# Designing a minibinder for the OCT domain of Obg

The target is the OCT domain of the GTPase Obg from Bifidobacterium longum. Its binding site combines exposed valine and methionine side chains on helical segments with charged neighbours, including a group of arginines from a strand and a loop.

Target sequence: DEGGSALEFTVERRELGNGEVFFEVRGVKPERWVMQTNFDNDEAVGYLADRLAKLGVEDELRRKGAHPGDEVRIGRGARMVEFDWDP

Starting binder, 77 residues: SESLLRDLVEWARSVKNEKEAENFLEYAKEVFEEEGLEEYVREYNRVYNEGEREGLSSKEIAKLLKIAIRILIRRAQ

Backbone model:
């Protein structure tokens, strides 16, 4: 039930076959923002984090059971970006 | 839904270079297909194929797709 929701993104907890867990973030805004971020620029990364937080991504990660240090993946396929959550 | 489509229009508007345009076009196609937006898939194919036939850049094609999305949104209202 991801279509037509009031949320502009979704967060889902995923478990790999080896028991490892990550949190998948999908949505046009977060996916655009990561694709347009120069990750070699610390200020740009900080700005990305602020925008994701203001969109509500951090709150939804907590609601889905994420803790600092958990792996977060934004996007899908070859364009997916992954990082450890450091609020 | 309309929120997803408006966000795609905003993404297209933000595109600054050919690489960003290529990324947007690939993403938009995937989203239209995943969401079952068949009319948007058909319009994507029309815009993309016509643009390539005319030798347009990815930025130009992305701008045309943005316009096509806006037209389709208005028709649904």
């Amino acid at each position: 039930d991801e279509g037509g929701s009031a949320l502009e993104f979704t967060v889902e907890r995923r478990e790999l076959g080896n028991g490892e867990v990550f949190f998948e973030v999908r949505g046009v805004k977060p996916e655009r923002w990561v694709m347009q971020t120069n990750f070699d620029n610390d200020e740009a990364v900080g700005y990305l984090a602020d925008r994701l937080a203001k969109l509500g991504v951090e709150d939804e990660l907590r609601r889905k059971g994420a803790h600092p240090g958990d792996e977060v993946r934004i996007g899908r396929g070859a364009r997916m970006v992954e990082f450890d959550w450091d609020p | 839904s309309e929120s997803l489509l408006r966000d795609l229009v905003e993404w297209a508007r933000s595109v600054k270079n050919e690489k960003e345009a290529e990324n947007f076009l690939e993403y938009a196609k995937e989203v239209f297909e995943e969401e079952g937006l068949e009319e948007y898939v058909r319009e994507y194919n029309r815009v993309y194929n016509e643009g390539e036939r005319e030798g347009l850049s990815s930025k130009e094609i992305a701008k045309l797709l943005k316009i096509a999305i806006r037209i389709l949104i208005r028709r649904a209202q």

All structures and outcomes described here are computed from models of the interface, and none is measured.

Binder helix 1 lies along target V28, K29, R32 and M35, while helix 2 presents glutamates to target R26, R76 and R79. Substitutions are always in the binder, and each trial is compared with the reference, the best design so far.

## The start of helix 1 and its neighbours

What do L4E in helix 1 and V31Y in helix 2 do together?

The design ranks higher and becomes the reference. Binder L4 only grazes target V28, whereas E4 rests against it and hydrogen-bonds to its backbone. The larger Y31 also reaches that valine, replacing a faint contact with target R76. Either substitution could account for the gain.

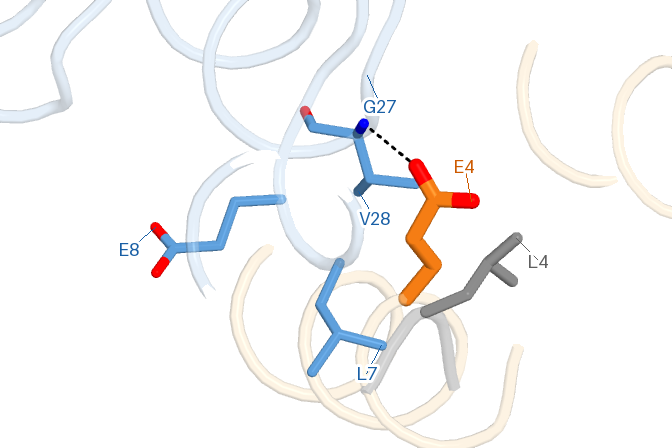
L4E near target L7, E8, G27 and V28, with the old side chain gray, the new one orange and target residues blue. In every panel, a dashed line is a polar contact in that particular model; the discussion ignores those that don't recur across predictions.

What about S3E, in the first turn of helix 1?

Predicted binding is slightly stronger, and the substitution is kept. Serine just brushes target L7, while the longer glutamate lies against target E8. The added contact may narrowly outweigh the repulsion between like charges.

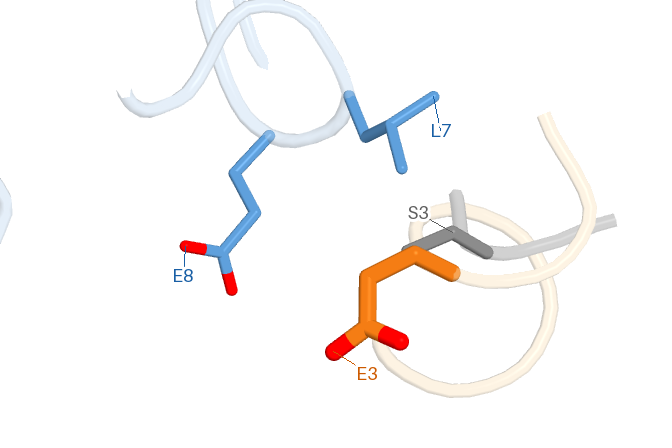
S3E beside target L7 and E8.

What happens when E4L restores the original leucine?

The ranking is essentially unchanged, so E4 stays. Leucine cannot make the side-chain hydrogen bond to target V28, but it contacts target L7, E8 and V28, and binder Y31 loses touch with that valine. Broader packing may compensate for the missing bond.

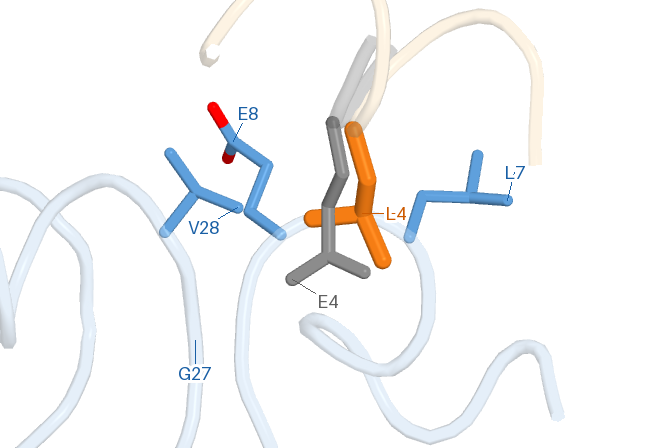
E4L among target L7, E8, G27 and V28.

How does helix 1 respond to E3L, E4M and D7A?

The modelled interface deteriorates. The new nonpolar side chains all find target partners: L3 meets A6 and E8, M4 meets F9, G27 and V28, and A7 stays against V28 and K29. However, position 4 loses its hydrogen bond, as does binder S14 with target Q36, and the salt bridge from binder E26 to target R79 breaks. These polar losses may outweigh the packing.

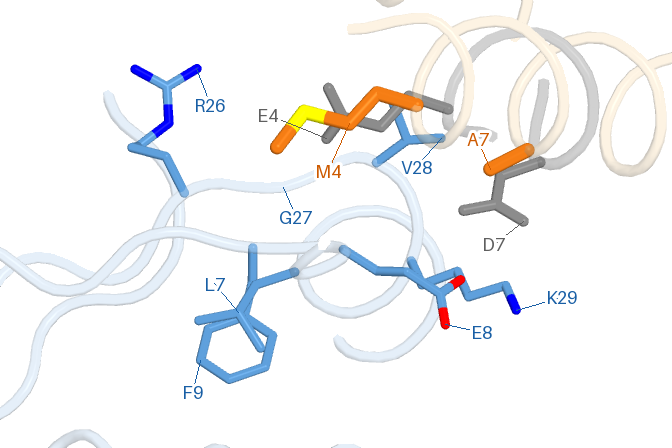
E4M and D7A with target residues including E8, F9, V28 and K29.

## The middle of the interface and its flanks

What follows from W11E in helix 1, with E26D and E30R in helix 2?

This design ranks far lower, and its placement on the target is uncertain. In the reference, binder W11 spans target V28, R32 and M35, while binder E26 pairs with target R79 and binder E30 with target R76 and R79. Losing the aromatic ring and facing arginines with another arginine are both plausible causes.

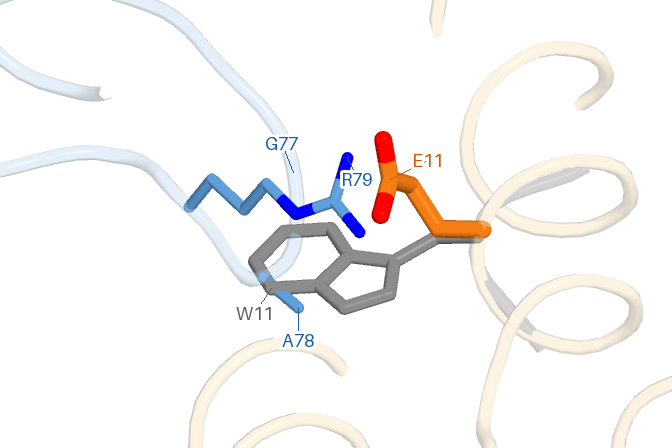
W11E, with the old binder overlaid on the new pose, near target G77, A78 and R79.

How do E3I, S14D and Y31A fare?

Together they are expected to hurt. Binder D14 trades a hydrogen bond with target Q36 for a salt bridge to target R32, but I3 finds no lasting partner and the small A31 falls short of target V28. Binder E4 also loses hold of that valine, so poorer coverage of it may explain the decline.

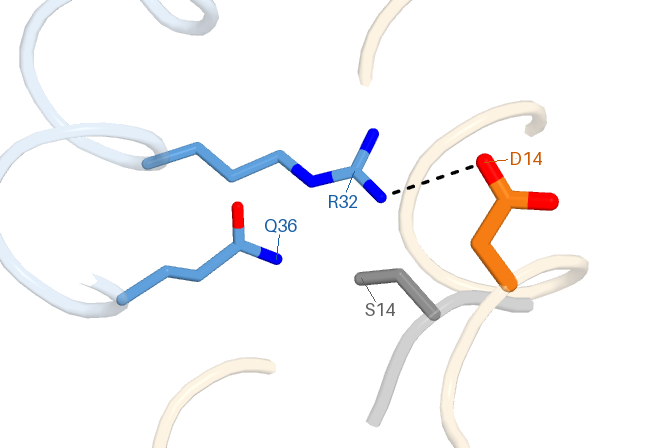
S14D beside target R32 and Q36.

What does W11V do alone?

Predicted binding is far weaker, with no reliable bound arrangement. Valine is hydrophobic but much smaller than the tryptophan that stretches across target V28, R32 and M35. This isolated change suggests that position 11 needs breadth as well as nonpolar character.

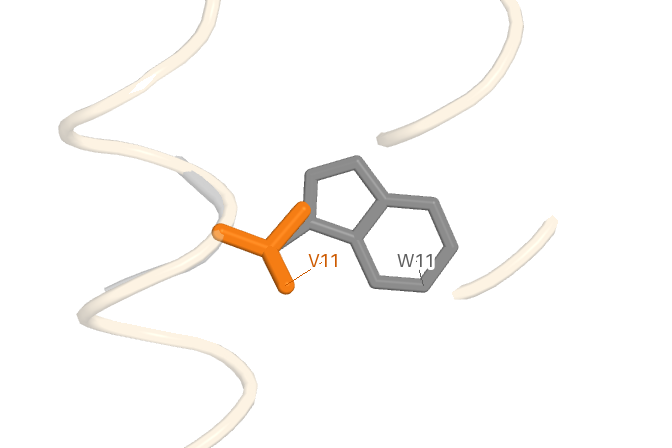
W11V, with the old binder overlaid on the new pose and no target residue near enough to draw.

What if E3L and E4M are combined with E30A?

The design ranks about level, and the reference stands. Binder L3 meets target L7, and M4 spreads over target L7, E8, F9, G27 and V28. Alanine gives up the salt bridges to target R76 and R79, though binder Y27 gains a hydrogen bond to the former. Gains and losses appear to balance.

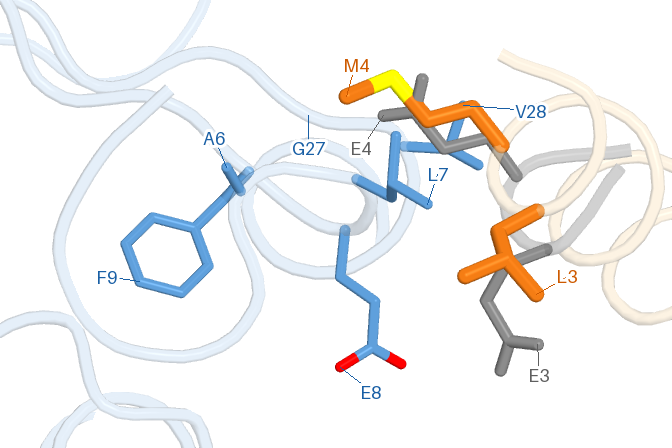
E4M and E3L with target A6, L7, E8, F9, G27 and V28.

## Along the face of helix 1

Does L8I, a change of shape alone, matter?

It ranks slightly lower. Both isomers touch target V28, but binder E4 loses its hydrogen bond there, and contact with target M35 passes from binder N23 to Y27. Isoleucine branches closer to the backbone, which may nudge the helix.

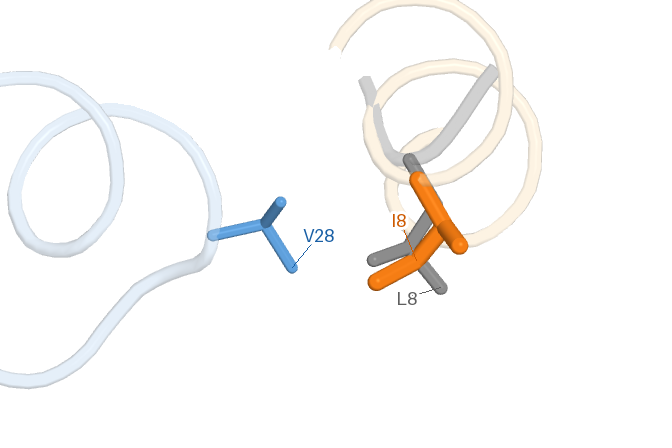
L8I next to target V28.

What comes of shortening side chains through E3S, E4D and S14A?

Predicted binding weakens. Binder D4 preserves the hydrogen bond and packing at target V28, but S3 only skims target L7 and E8, and A14 cannot hydrogen-bond to target Q36. The losses at positions 3 and 14 offer an explanation, though the trial does not separate the substitutions.

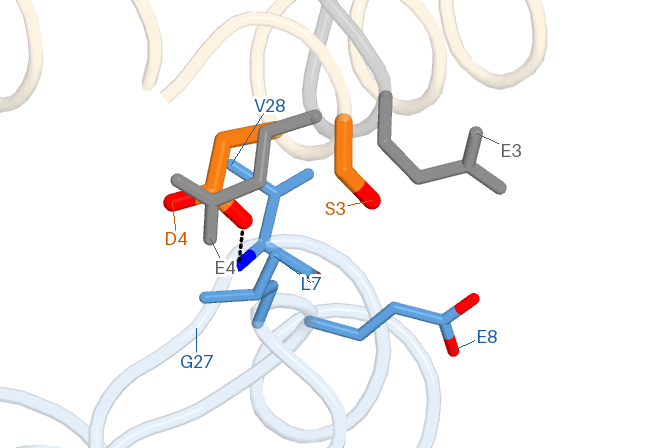
E4D and E3S near target L7, E8, G27 and V28.

What if E10W and W11D move the tryptophan by one position?

The modelled interface deteriorates sharply, leaving the binder without a dependable position. In the reference, binder E10 hardly reaches target R32, while W11 lies across the site. One step along a helix turns a side chain by about 100 degrees, so W10 probably cannot cover the same surface.

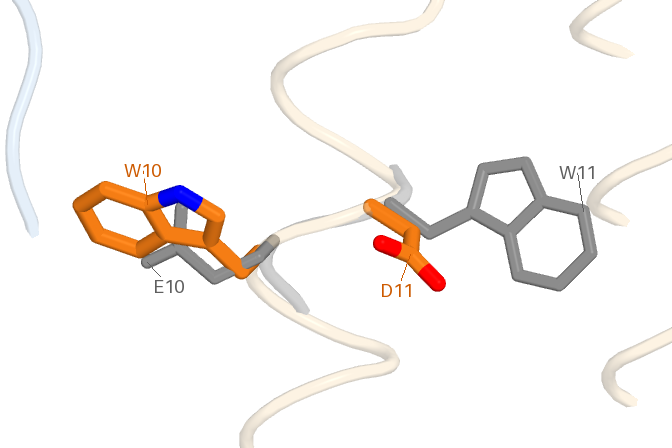
W11D and E10W, with the old binder overlaid on the new pose and no target residue within drawing range.

How does S1L affect the binder's N-terminal tip?

It is expected to hurt. Serine lightly touches target L7, whereas leucine makes no consistent contact. The hydrogen bond from binder E4 to target V28 and the salt bridge from binder E26 to target R79 also disappear, for reasons the local contacts do not reveal.

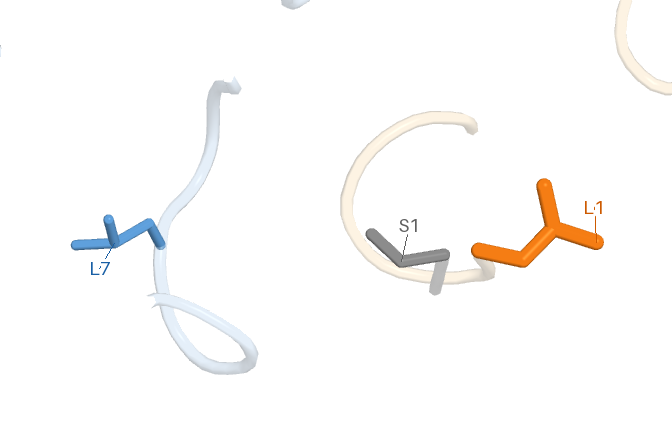
S1L near target L7.

What does an aromatic ring introduced by D7Y do?

The design ranks much lower and cannot be placed with confidence. Binder D7 sits against target V28 and K29, close to the like charge of target E8. Tyrosine removes that repulsion but may be too bulky, since the earlier design carrying a small alanine here stays in place despite ranking lower.

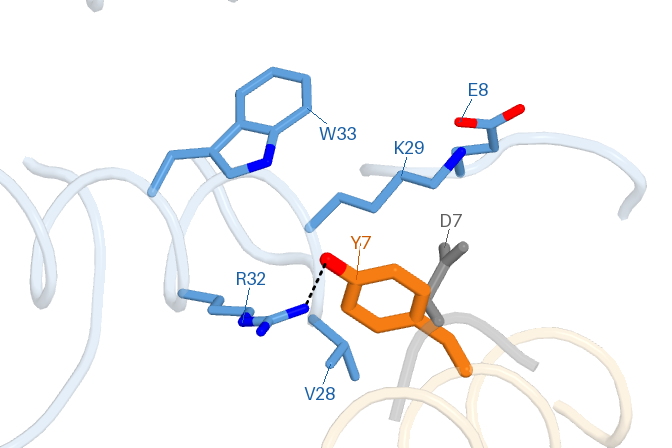
D7Y with target E8, V28, K29, R32 and W33.

## The contact helices and the scaffold behind them

What is the effect of S14D, N23D in helix 2 and I69M in helix 4?

The modelled interface improves, and all three are carried forward. Binder D14 replaces the hydrogen bond to target Q36 with packing and a salt bridge at target R32. Position 23 still touches target M35, and position 69 has no steady target partner. The new charge pair is a plausible cause, but S14D is never tested alone and also appears in a lower-ranking combination.

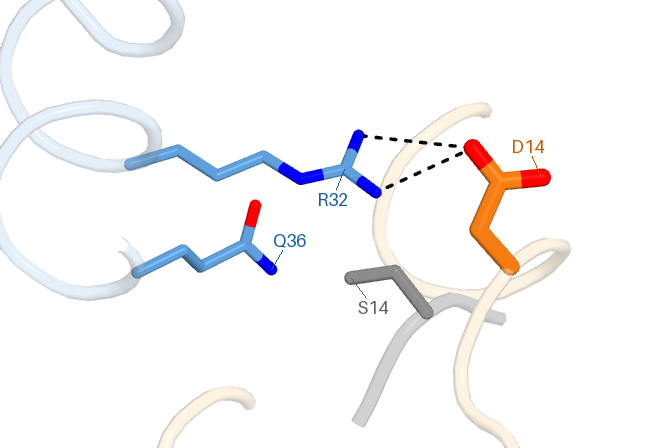
S14D with target R32 and Q36.

Do V41I, R42E and V47I in helix 3 make a difference?

Predicted binding stays about the same, and they are not kept. None of these positions engages the target steadily before or after, which may be why even a charge reversal is tolerated.

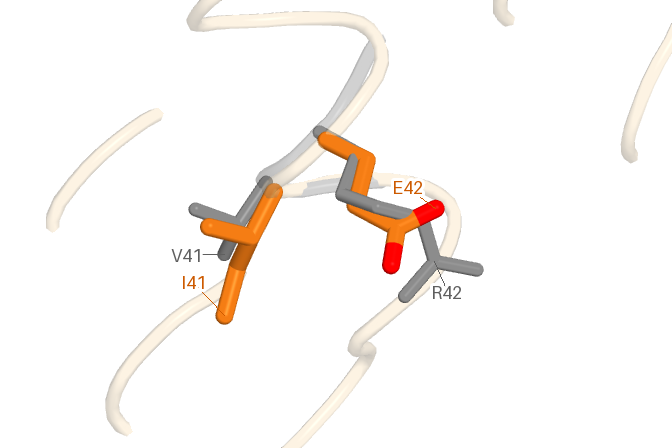
V41I and R42E, with no target residue close enough to show.

How do E4Q, W11D and E26W turn out?

They are expected to hurt greatly, and no trustworthy pose emerges. In the reference, binder E4 hydrogen-bonds to target V28, and binder E26 only grazes target R79. Replacing the broad W11 ring with a small acid is the likeliest cause, given the similar result for W11V alone.

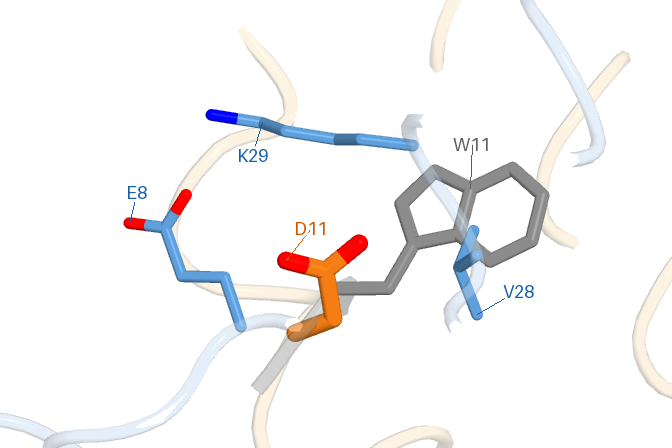
W11D, with the old binder overlaid on the new pose, near target E8, V28 and K29.

## The interface as a whole

The best design carries S3E, L4E, S14D, N23D, V31Y and I69M. It ranks far higher than the start, and its predicted interface is moderately confident.

Final sequence: SEEELRDLVEWARDVKNEKEAEDFLEYAKEYFEEEGLEEYVREYNRVYNEGEREGLSSKEIAKLLKIAMRILIRRAQ

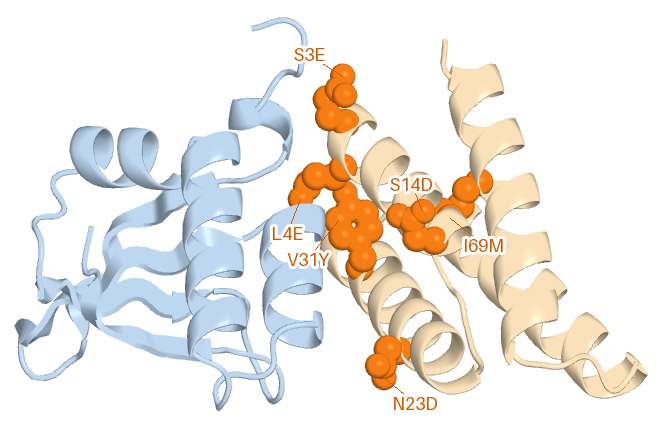
The final complex, with the target pale blue, the binder pale orange and side chains that differ from the start as orange spheres.

What does this target want from a binder?

The predictions favor a broad aromatic side chain at binder position 11, where tryptophan covers target V28, R32 and M35. Binder E4, D7, L8, Y27 and Y31 also surround target V28, and position 4 serves about equally with a hydrogen-bonding glutamate or a leucine. Around this centre, the favored design matches binder acids to target bases: D7 to K29, D14 to R32, E30 to R79, and E34 to R26 and R76. Binder E30 appears dispensable when other contacts grow.

The predictions argue most strongly against replacing binder W11 or putting a bulky ring at position 7. They also disfavor leucine at position 1 and, slightly, isoleucine at position 8.